# Minibinder mutations against an Acidobacteriota methyltransferase type 11 domain-containing protein

The binder covers a largely hydrophobic surface near the target's N-terminus: a phenylalanine-rich loop, the alanine-rich helix that follows it, and a neighboring helical patch with both charged and nonpolar side chains. The target is a methyltransferase type 11 domain-containing protein from an Acidobacteriota bacterium, and the binder is a 64-residue minibinder with three helices. All structures and outcomes here are computed, and none has been checked by experiment.

Target sequence: MAAVQRLMRRKAIFLFFVFFPFAALAQSARDNADDAERLVKALDLRAGSVVGEIGAGSGELTVLLAKAVGETGRLFSNELNAERRAEIASAAAAAGLKNVVIVEGAPADANLPEGCCDAVFMRNVYHHFADPPSMNGSLFRAVKPGGRIAVMDFAPSGPESETPAGRAEQTHHGVSAASVARELRAAGFIDDTSEHVRGGMFIVVARRPSTP

Starting binder: MSEERERRPLSKEQMDEAIRGLESIKNDDALLLLLAKIVKQVPNPRDAEHLKRAVAEILERRKQ

The two are predicted to dock like this:
């Protein structure tokens, strides 16, 4: 059973590379633009905002949000993979951006400066957190009091994994909005909301309490 | 597996559809970000160059 599923997945990946449907590439660009606009609104980003990004990938949202916060703002772009960090740097340079700070992430620590950020966001990253309490604790410390966090991710097509580590496994790939919200609350975030984005993708937004 | 299939040119219909896809991207920065992906992921160099020119033309039109 598992071998057949792996073979079918390899066929799908192979067909994608062989035929290279430009429609998917164009759709991903539209999705990036839509997601950036959604994050700007959800996190109340404006010129001068300081924002943290977890798991920046190739830097598409990095560039779009760094432009949205302007020259007086700043985006800390976190990524574990060195090749991807080089891609982020290249994308920022090509866009003429000087307000992007690339940070090497860690599996259980965002490595963002404490109190750095008016907001933090991630897309398609949360389901990779094997230790959500530790990671969310580091995110809570990075977000200023009153600041917001946004988690964009997708629900699994089948049963949700019973463990955070299992969320990256093929049969349980993803995380529910309810699990994200619960785990953010456990870290001290409040006023969480969730919305459907597209397909199985959602956004959960929450806030670090303001200091009394 | 044939490397020639990964490098074969897009048909006229496929290229026309790709250019329509570029035109549907209303955010100019999102369109510019696609240039790097075109270079990396479009196997045929002449198709990649054609699509890059299409991006430049679209952006030039939008300045007006």
């Amino acid at each position: 059973m598992a071998a057949v599923q792996r073979l079918m997945r390899r066929k799908a990946i192979f067909l994608f590379f062989v035929f290279f449907p430009f429609a998917a590439l164009a759709q991903s660009a539209r999705d990036n633009a839509d997601d950036a606009e959604r994050l700007v609104k959800a996190l109340d980003l404006r010129a001068g905002s300081v924002v943290g990004e977890i798991g920046a990938g190739s830097g598409e949202l990095t560039v779009l949000l760094a432009k949205a916060v302007g020259e007086t703002g700043r985006l800390f772009s976190n990524e574990l993979n060195a090749e991807r960090r080089a891609e982020i740097a290249s994308a920022a340079a090509a866009a003429g951006l000087k307000n992007v700070v690339i940070v090497e992430g860690a599996p259980a620590d965002a490595n963002l400066p404490e109190g750095c950020c008016d907001a933090v966001f991630m897309r398609n990253v949360y389901h990779h957190f094997a230790d959500p309490p530790s990671m969310n604790g580091s995110l809570f410390r990075a977000v200023k009091p009153g600041g917001r966090i946004a988690v964009m991710d997708f629900a699994p097509s089948g049963p949700e994994s019973e463990t955070p580590a299992g969320r990256a496994e093929q049969t349980h790939h993803g995380v529910s909005a309810a699990s994200v919200a619960r785990e953010l609350r456990a870290a001290g975030f409040i006023d969480d909301t969730s919305e459907h984005v597209r397909g199985g993708m959602f956004i959960v937004v929450a806030r670090r309490p303001s200091t009394p | 597996m044939s490397e020639e299939r990964e490098r074969r040119p897009l048909s006229k219909e496929q290229m026309d559809e790709a250019i329509r896809g570029l035109e549907s991207i209303k955010n100019d920065d999102a369109l510019l970000l696609l240039l790097a992906k075109i270079v990396k992921q479009v196997p045929n160099p002449r198709d990649a160059e054609h699509l890059k020119r299409a991006v430049a033309e679209i952006l030039e039109r939008r300045k007006q």

In the starting model, binder A18, L22, I38 and L51 gather around target F22, while binder I25 and L34 lie against the alanine-rich helix. Binder L33 rests on target E60, V63 and L64. Binder S24 hydrogen-bonds to target R30, and binder D29 and K37 form salt bridges with target K67 and E60, respectively.

Each variant is built on the running best and compared with it. Mutations always refer to the binder.

## R5→M and P43→K

With R5→M and P43→K, the variant ranks better than the starting design and becomes the running best. Both sites are in binder loops. Position 5 has no lasting contact before or after, and K43 gives up the proline's faint touch on target F20. The binder settles differently, bringing its S24 into closer packing with target R30. Any benefit is probably indirect and cannot be assigned to either mutation.

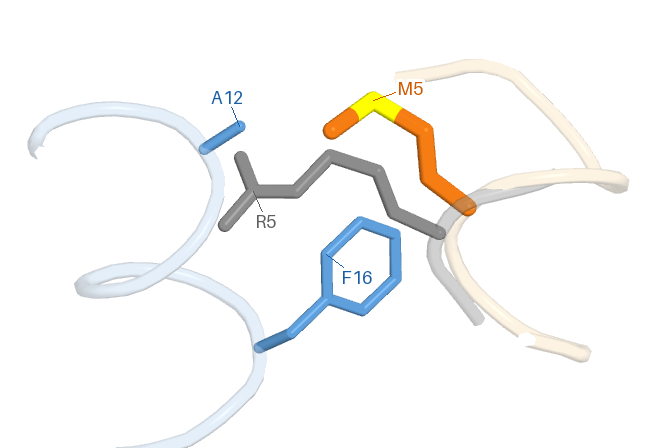
R5→M near target A12 and F16, with the old binder overlaid on the new pose, the old side chain gray, the new one orange and target residues blue. Only one of the repeated predictions is pictured each time, with dashes for its possible hydrogen bonds; the discussion ignores those that don't recur across predictions.

## M1→L, Q14→L, G21→Y and L34→F

Together, M1→L, Q14→L, G21→Y and L34→F are predicted to impair binding severely, and they are dropped. The model cannot place this variant reliably, so its new contacts are unknown. Beforehand, binder M1 is off the interface, Q14 and G21 only graze it, and L34 fits against target L25, A26 and A29. Aromatic rings at 21 and 34 may be too bulky for such a close approach to the target helix.

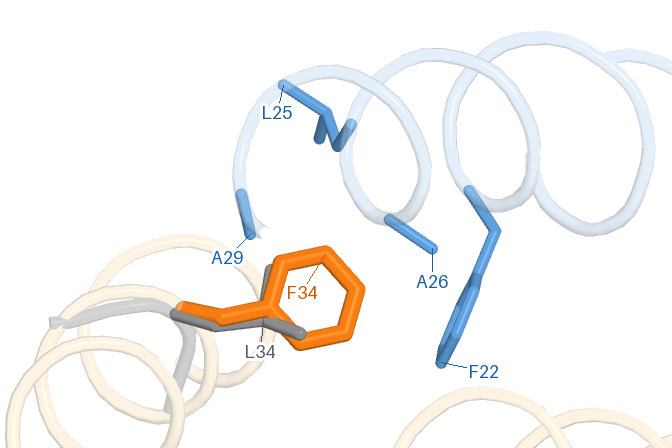
L34→F with target F22, L25, A26 and A29.

## G21→A

Predicted affinity increases with G21→A, which is carried forward. The glycine in binder helix 1 only skims target A26 and R30, whereas alanine sets its methyl group against target F22. Binder L10 also gains contact with target F20, although binder S24 loses its packing against R30. This lone mutation plausibly works by adding a little hydrophobic surface beside the ring and by steadying the helix.

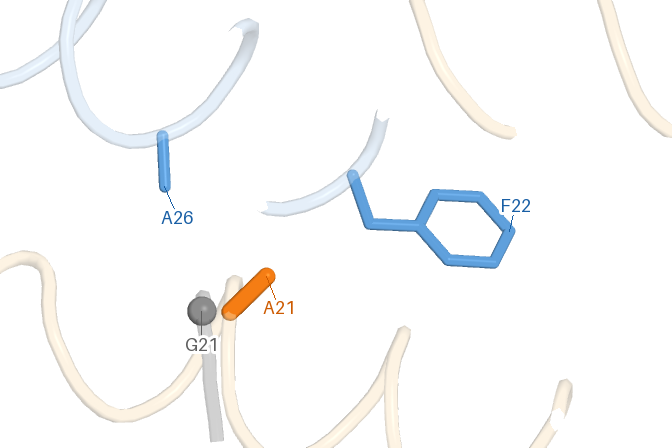
G21→A with target F22 and A26.

## M5→R, A21→E, K43→P and E57→R

The variant carrying M5→R, A21→E, K43→P and E57→R ranks worse and is set aside. Binder E21 keeps the contact with target F22, reaches A23 and A26, and forms a salt bridge with R30. Binder P43 meets target F20, but binder I25 loses target A29, and positions 5 and 57 stay off the interface. Partly burying a carboxylate may cost more than the bridge returns, though undoing the earlier changes at 5 and 43 could also explain the result.

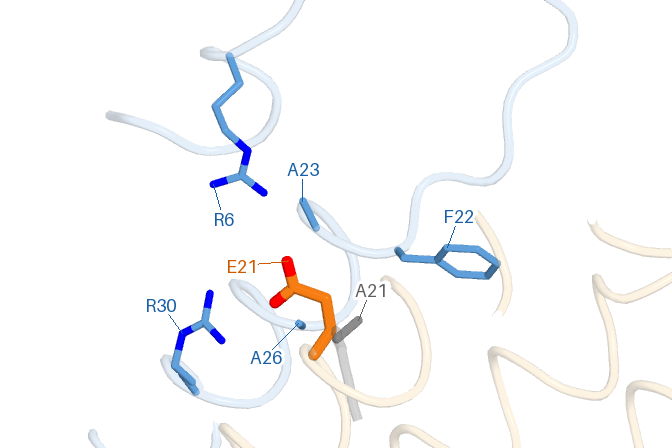
A21→E with target R6, F22, A23, A26 and R30.

## R8→D, A18→I, L34→P and Q41→K

Combining R8→D, A18→I, L34→P and Q41→K gives what is expected to be a much weaker binder, so the running best stands. No dependable binding arrangement emerges. In the running best, binder A18 touches target F22 and binder L34 lies along the alanine-rich helix, while R8 and Q41 make little or no contact. Proline is the likeliest culprit, since it removes a leucine contact and a backbone hydrogen-bond donor within helix 2. Isoleucine may also crowd target F22.

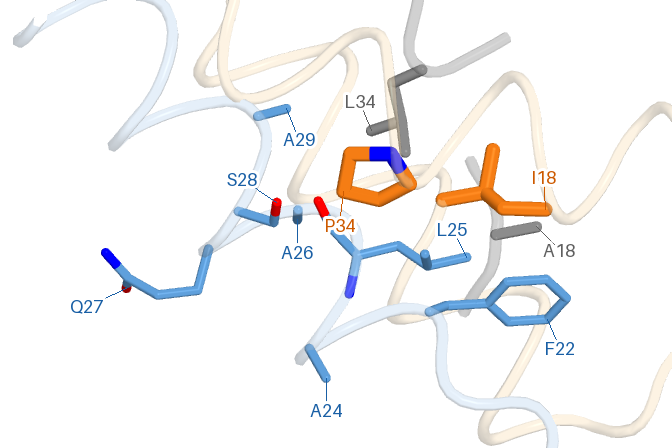
L34→P and A18→I overlaid on the earlier design's pose, with target F22, A24, L25, A26, Q27, S28 and A29.

## Q14→N and D29→Y

Predicted affinity decreases sharply with Q14→N and D29→Y, and neither is kept. Binder Q14 lies against target F20, but the shorter asparagine only brushes V18, F20 and F22. Binder Y29 touches target L64 and K67 yet cannot replace the aspartate's salt bridge to K67, and nearby binder N27 loses target A33. Both ends of the interface appear to loosen, so the loss may be shared.

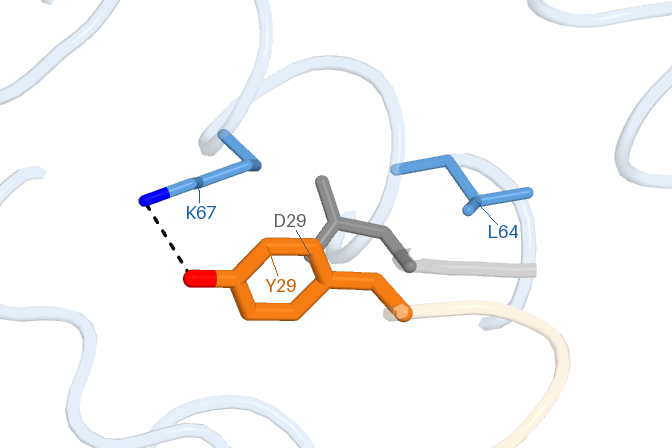
D29→Y with target L64 and K67.

## S11→T and K52→R

S11→T and K52→R leave the ranking about the same, and the running best is retained. These conservative changes, in a loop and in helix 3, make no lasting target contact before or after. A hydrogen bond appears between binder Q14 and the backbone of target V18, with no evident benefit.

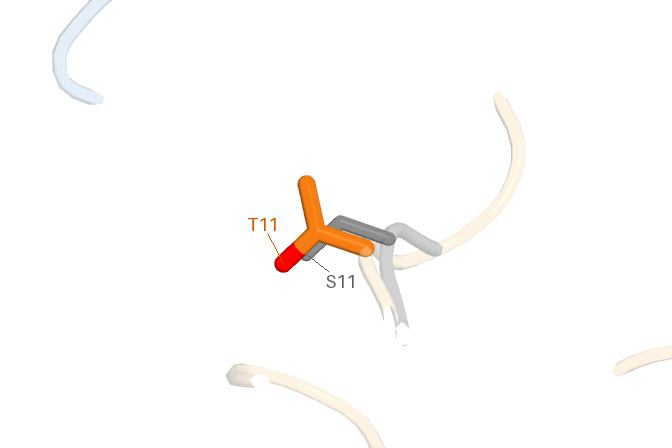
S11→T, with no target residue near enough to be drawn.

## L10→F and A18→Y

The pair L10→F and A18→Y is predicted to diminish binding greatly and is discarded. Binder position 10 still touches target F20, and position 18 still touches target F22. Binder L22 and Q41 even gain contacts with target F22 and F20, respectively, so the contacts do not explain the decline. The larger rings may fit awkwardly around the target's phenylalanines.

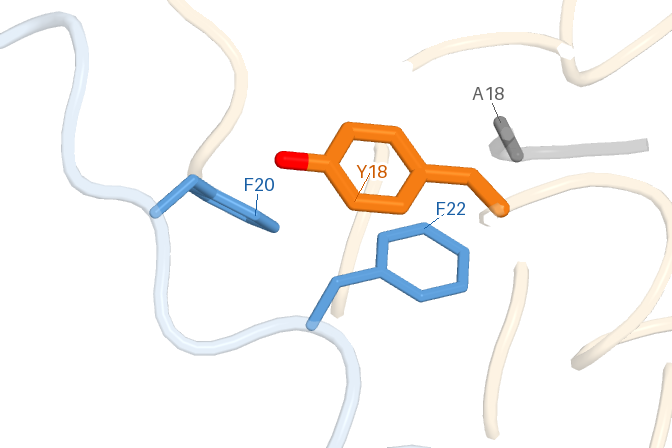
A18→Y with target F20 and F22.

## A21→D, A30→E, L33→F and K37→Q

With A21→D, A30→E, L33→F and K37→Q, the design ranks far worse and goes no further. Its position on the target is too uncertain to read contacts from. Glutamine removes the positive charge that binder K37 offers target E60, and phenylalanine enlarges the side chain resting on target E60, V63 and L64. The new acids replace alanines beside target F22 (binder 21) and target A29, A33 and L64 (binder 30), where charge would probably be poorly solvated.

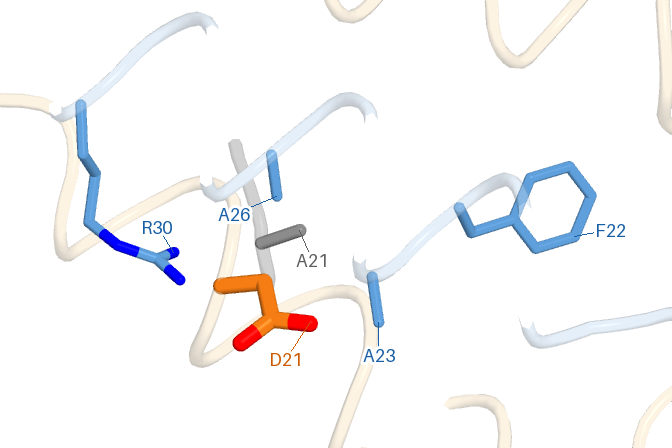
A21→D with target F22, A23, A26 and R30.

## R8→A, Q14→T, E17→D and L33→I

A much weaker binder is expected from R8→A, Q14→T, E17→D and L33→I, so none is adopted. Binder I33 keeps target V63 and L64 but loses the leucine's contact with E60. Binder position 14 moves from target F20 to F22, while binder Q41 picks up F20. Position 17 still only grazes target F22, and position 8 stays clear. Threonine, aspartate and isoleucine all favor helices less than the residues they replace, which may compound the altered packing.

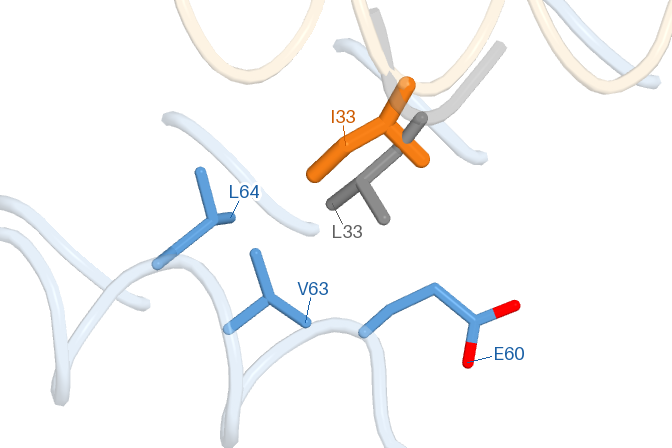
L33→I with target E60, V63 and L64.

## R8→S, Q14→W, I25→L and Q41→F

The set R8→S, Q14→W, I25→L and Q41→F ranks far worse, leaving the running best in place. Binder W14 trades target F20 for F14, V18 and F22. Binder L25 holds target A29 and R30 but loses the isoleucine's contact with A26. Binder F41 loses the glutamine's light touch on target F20, P21 and L25, and position 8 remains free. The tryptophan's wider reach may not make up for a poorer fit along the target helix.

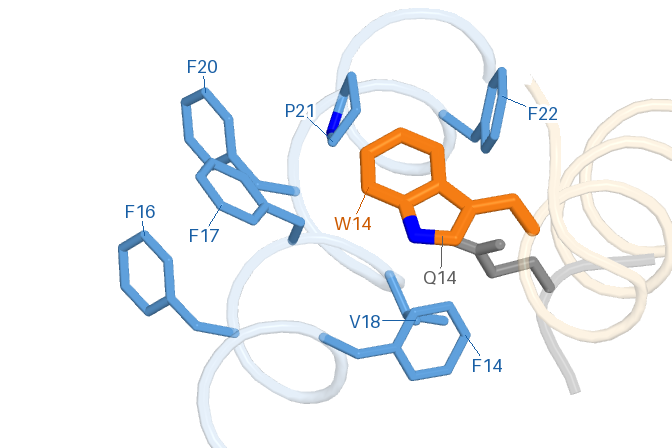
Q14→W with target F14, F16, F17, V18, F20, P21 and F22.

## R8→Q, I25→V, D29→G and A30→L

R8→Q, I25→V, D29→G and A30→L are predicted to impair binding heavily and are not carried forward. Glycine removes the salt bridge to target K67, and binder L30 presses on target A29, E60 and L64, where alanine makes only light contact. The binder repositions, bringing its N27 to target L64 and its L32 to target A94 and A95.

Binder L10, A21 and S24 lose their holds on target F20, F22 and R30, respectively. Binder V25 only skims target A29, and position 8 stays uninvolved. Losing the charge pair while adding bulk next door plausibly drives the movement.

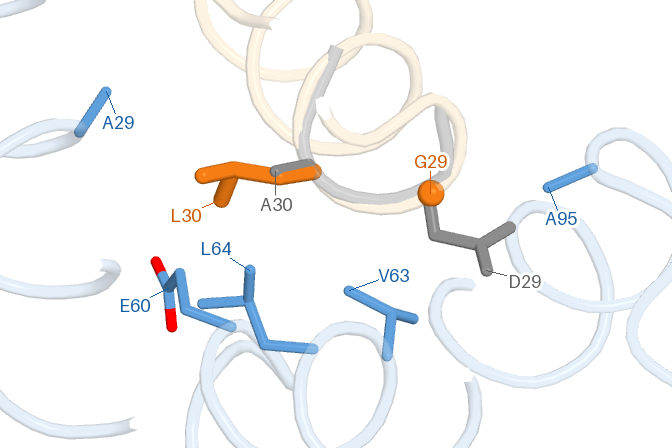
A30→L and D29→G, with the old binder overlaid on the new pose, beside target A29, E60, V63, L64 and A95.

## K63→A

Predicted affinity is essentially unchanged by K63→A, which is not retained. This site at the end of binder helix 3 stays off the interface with either side chain. The hydrogen bond from binder Q14 to the target V18 backbone appears again, still without a clear gain.

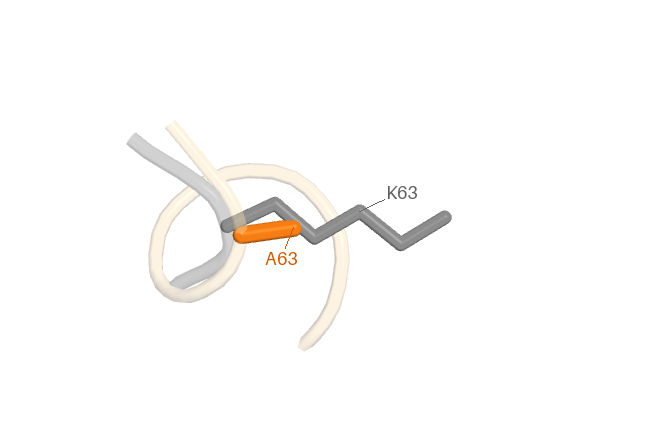
K63→A, with no target residue within drawing range.

## Q14→Y, E17→F, I25→F and Q41→K

Introducing Q14→Y, E17→F, I25→F and Q41→K makes predicted affinity decrease steeply, and the running best stays. The model finds no trustworthy placement. Aromatic rings replace binder Q14 beside target F20, binder E17 near target F22, and binder I25 against target A26, A29 and R30. Lysine also brings a charge near target F20, P21 and L25. Crowding is a reasonable guess, but no single mutation can be blamed.

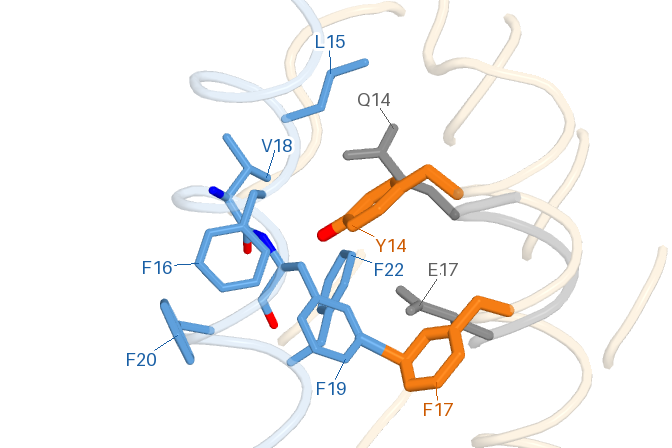
Q14→Y and E17→F with target L15, F16, V18, F19, F20 and F22.

## M5→R, A21→Q, L34→V and V55→A

M5→R, A21→Q, L34→V and V55→A are predicted to diminish binding, and the variant is dropped. Binder Q21 extends from target F22 to A23 and A26, much as glutamate does. The shorter binder V34 keeps target L25 and A29 but loses A26, while binder A30 closes in on A29. Positions 5 and 55 make no lasting contact. A long polar side chain at 21 and thinner packing at 34 may both contribute, as may the return to R5.

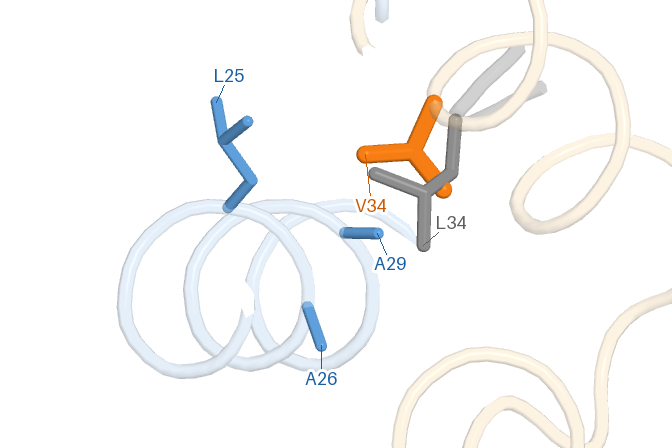
L34→V with target L25, A26 and A29.

## R8→M, I25→V, I38→M and R46→G

The combination of R8→M, I25→V, I38→M and R46→G is predicted to boost binding and becomes the running best. Binder V25 keeps target A26 and A29 but no longer reaches R30, and binder M38 takes over the isoleucine's contact with target F22. Positions 8 and 46 stay off the interface, and binder Q14 hydrogen-bonds to the target V18 backbone.

Flexible methionine may mold better to the ring, but the contacts do not single out a cause. Valine at 25 also occurs in the much poorer variant with G29 and L30, so it is no guarantee on its own.

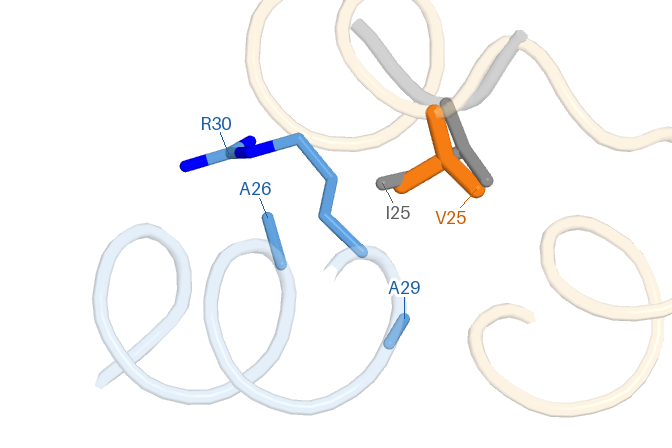
I25→V with target A26, A29 and R30.

## L34→V and K37→A

With L34→V and K37→A, the variant ranks far worse, and both are discarded. Binder V34 again loses target A26 as binder A30 gains A29. Binder A37 touches target L25 but gives up the salt bridge to E60, and binder L33 loses E60 too. The earlier variant with L34→V declines less, which suggests that the lysine matters, although the backgrounds differ.

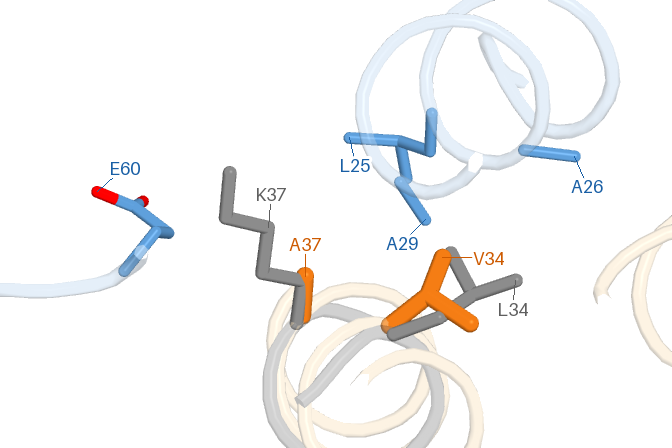
L34→V and K37→A with target L25, A26, A29 and E60.

## The resulting design

The overall best carries R5→M, R8→M, G21→A, I25→V, I38→M, P43→K and R46→G. It ranks far better than the start, and its interface is predicted with confidence.

Final binder: MSEEMERMPLSKEQMDEAIRALESVKNDDALLLLLAKMVKQVKNPGDAEHLKRAVAEILERRKQ

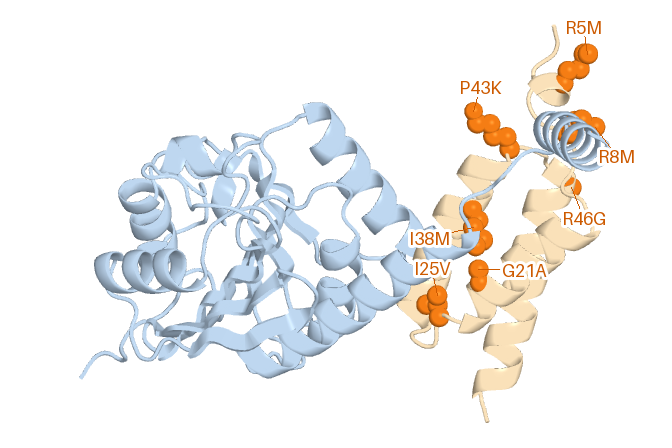
The whole final complex, with the target pale blue, the binder pale orange and side chains that differ from the start shown as orange spheres.

## What the predictions favor on this target

The predictions favor a close, mostly aliphatic fit around target F20 and F22, supplied by binder L10, A18, A21 and M38, with E17 alongside. Alanine at 21 is the only improvement isolated by a single mutation. Glutamine is preferred at binder 14, where it can reach the target V18 backbone, as every variant replacing it ranks far worse.

Along target L25, A26 and A29, the better designs use valine or isoleucine at binder 25 and leucine at 34, with a small alanine at 30. Binder L33 covers target E60, V63 and L64. They also keep the surrounding polar links: binder S24 to target R30, binder D29 to target K67, and binder K37 to target E60.

The predictions disfavor new aromatic rings at the interface, polar or charged side chains at binder 21, proline or valine at 34, and loss of either salt bridge. Most of these warnings come from combined mutations, so they are firmer as a pattern than for any one residue.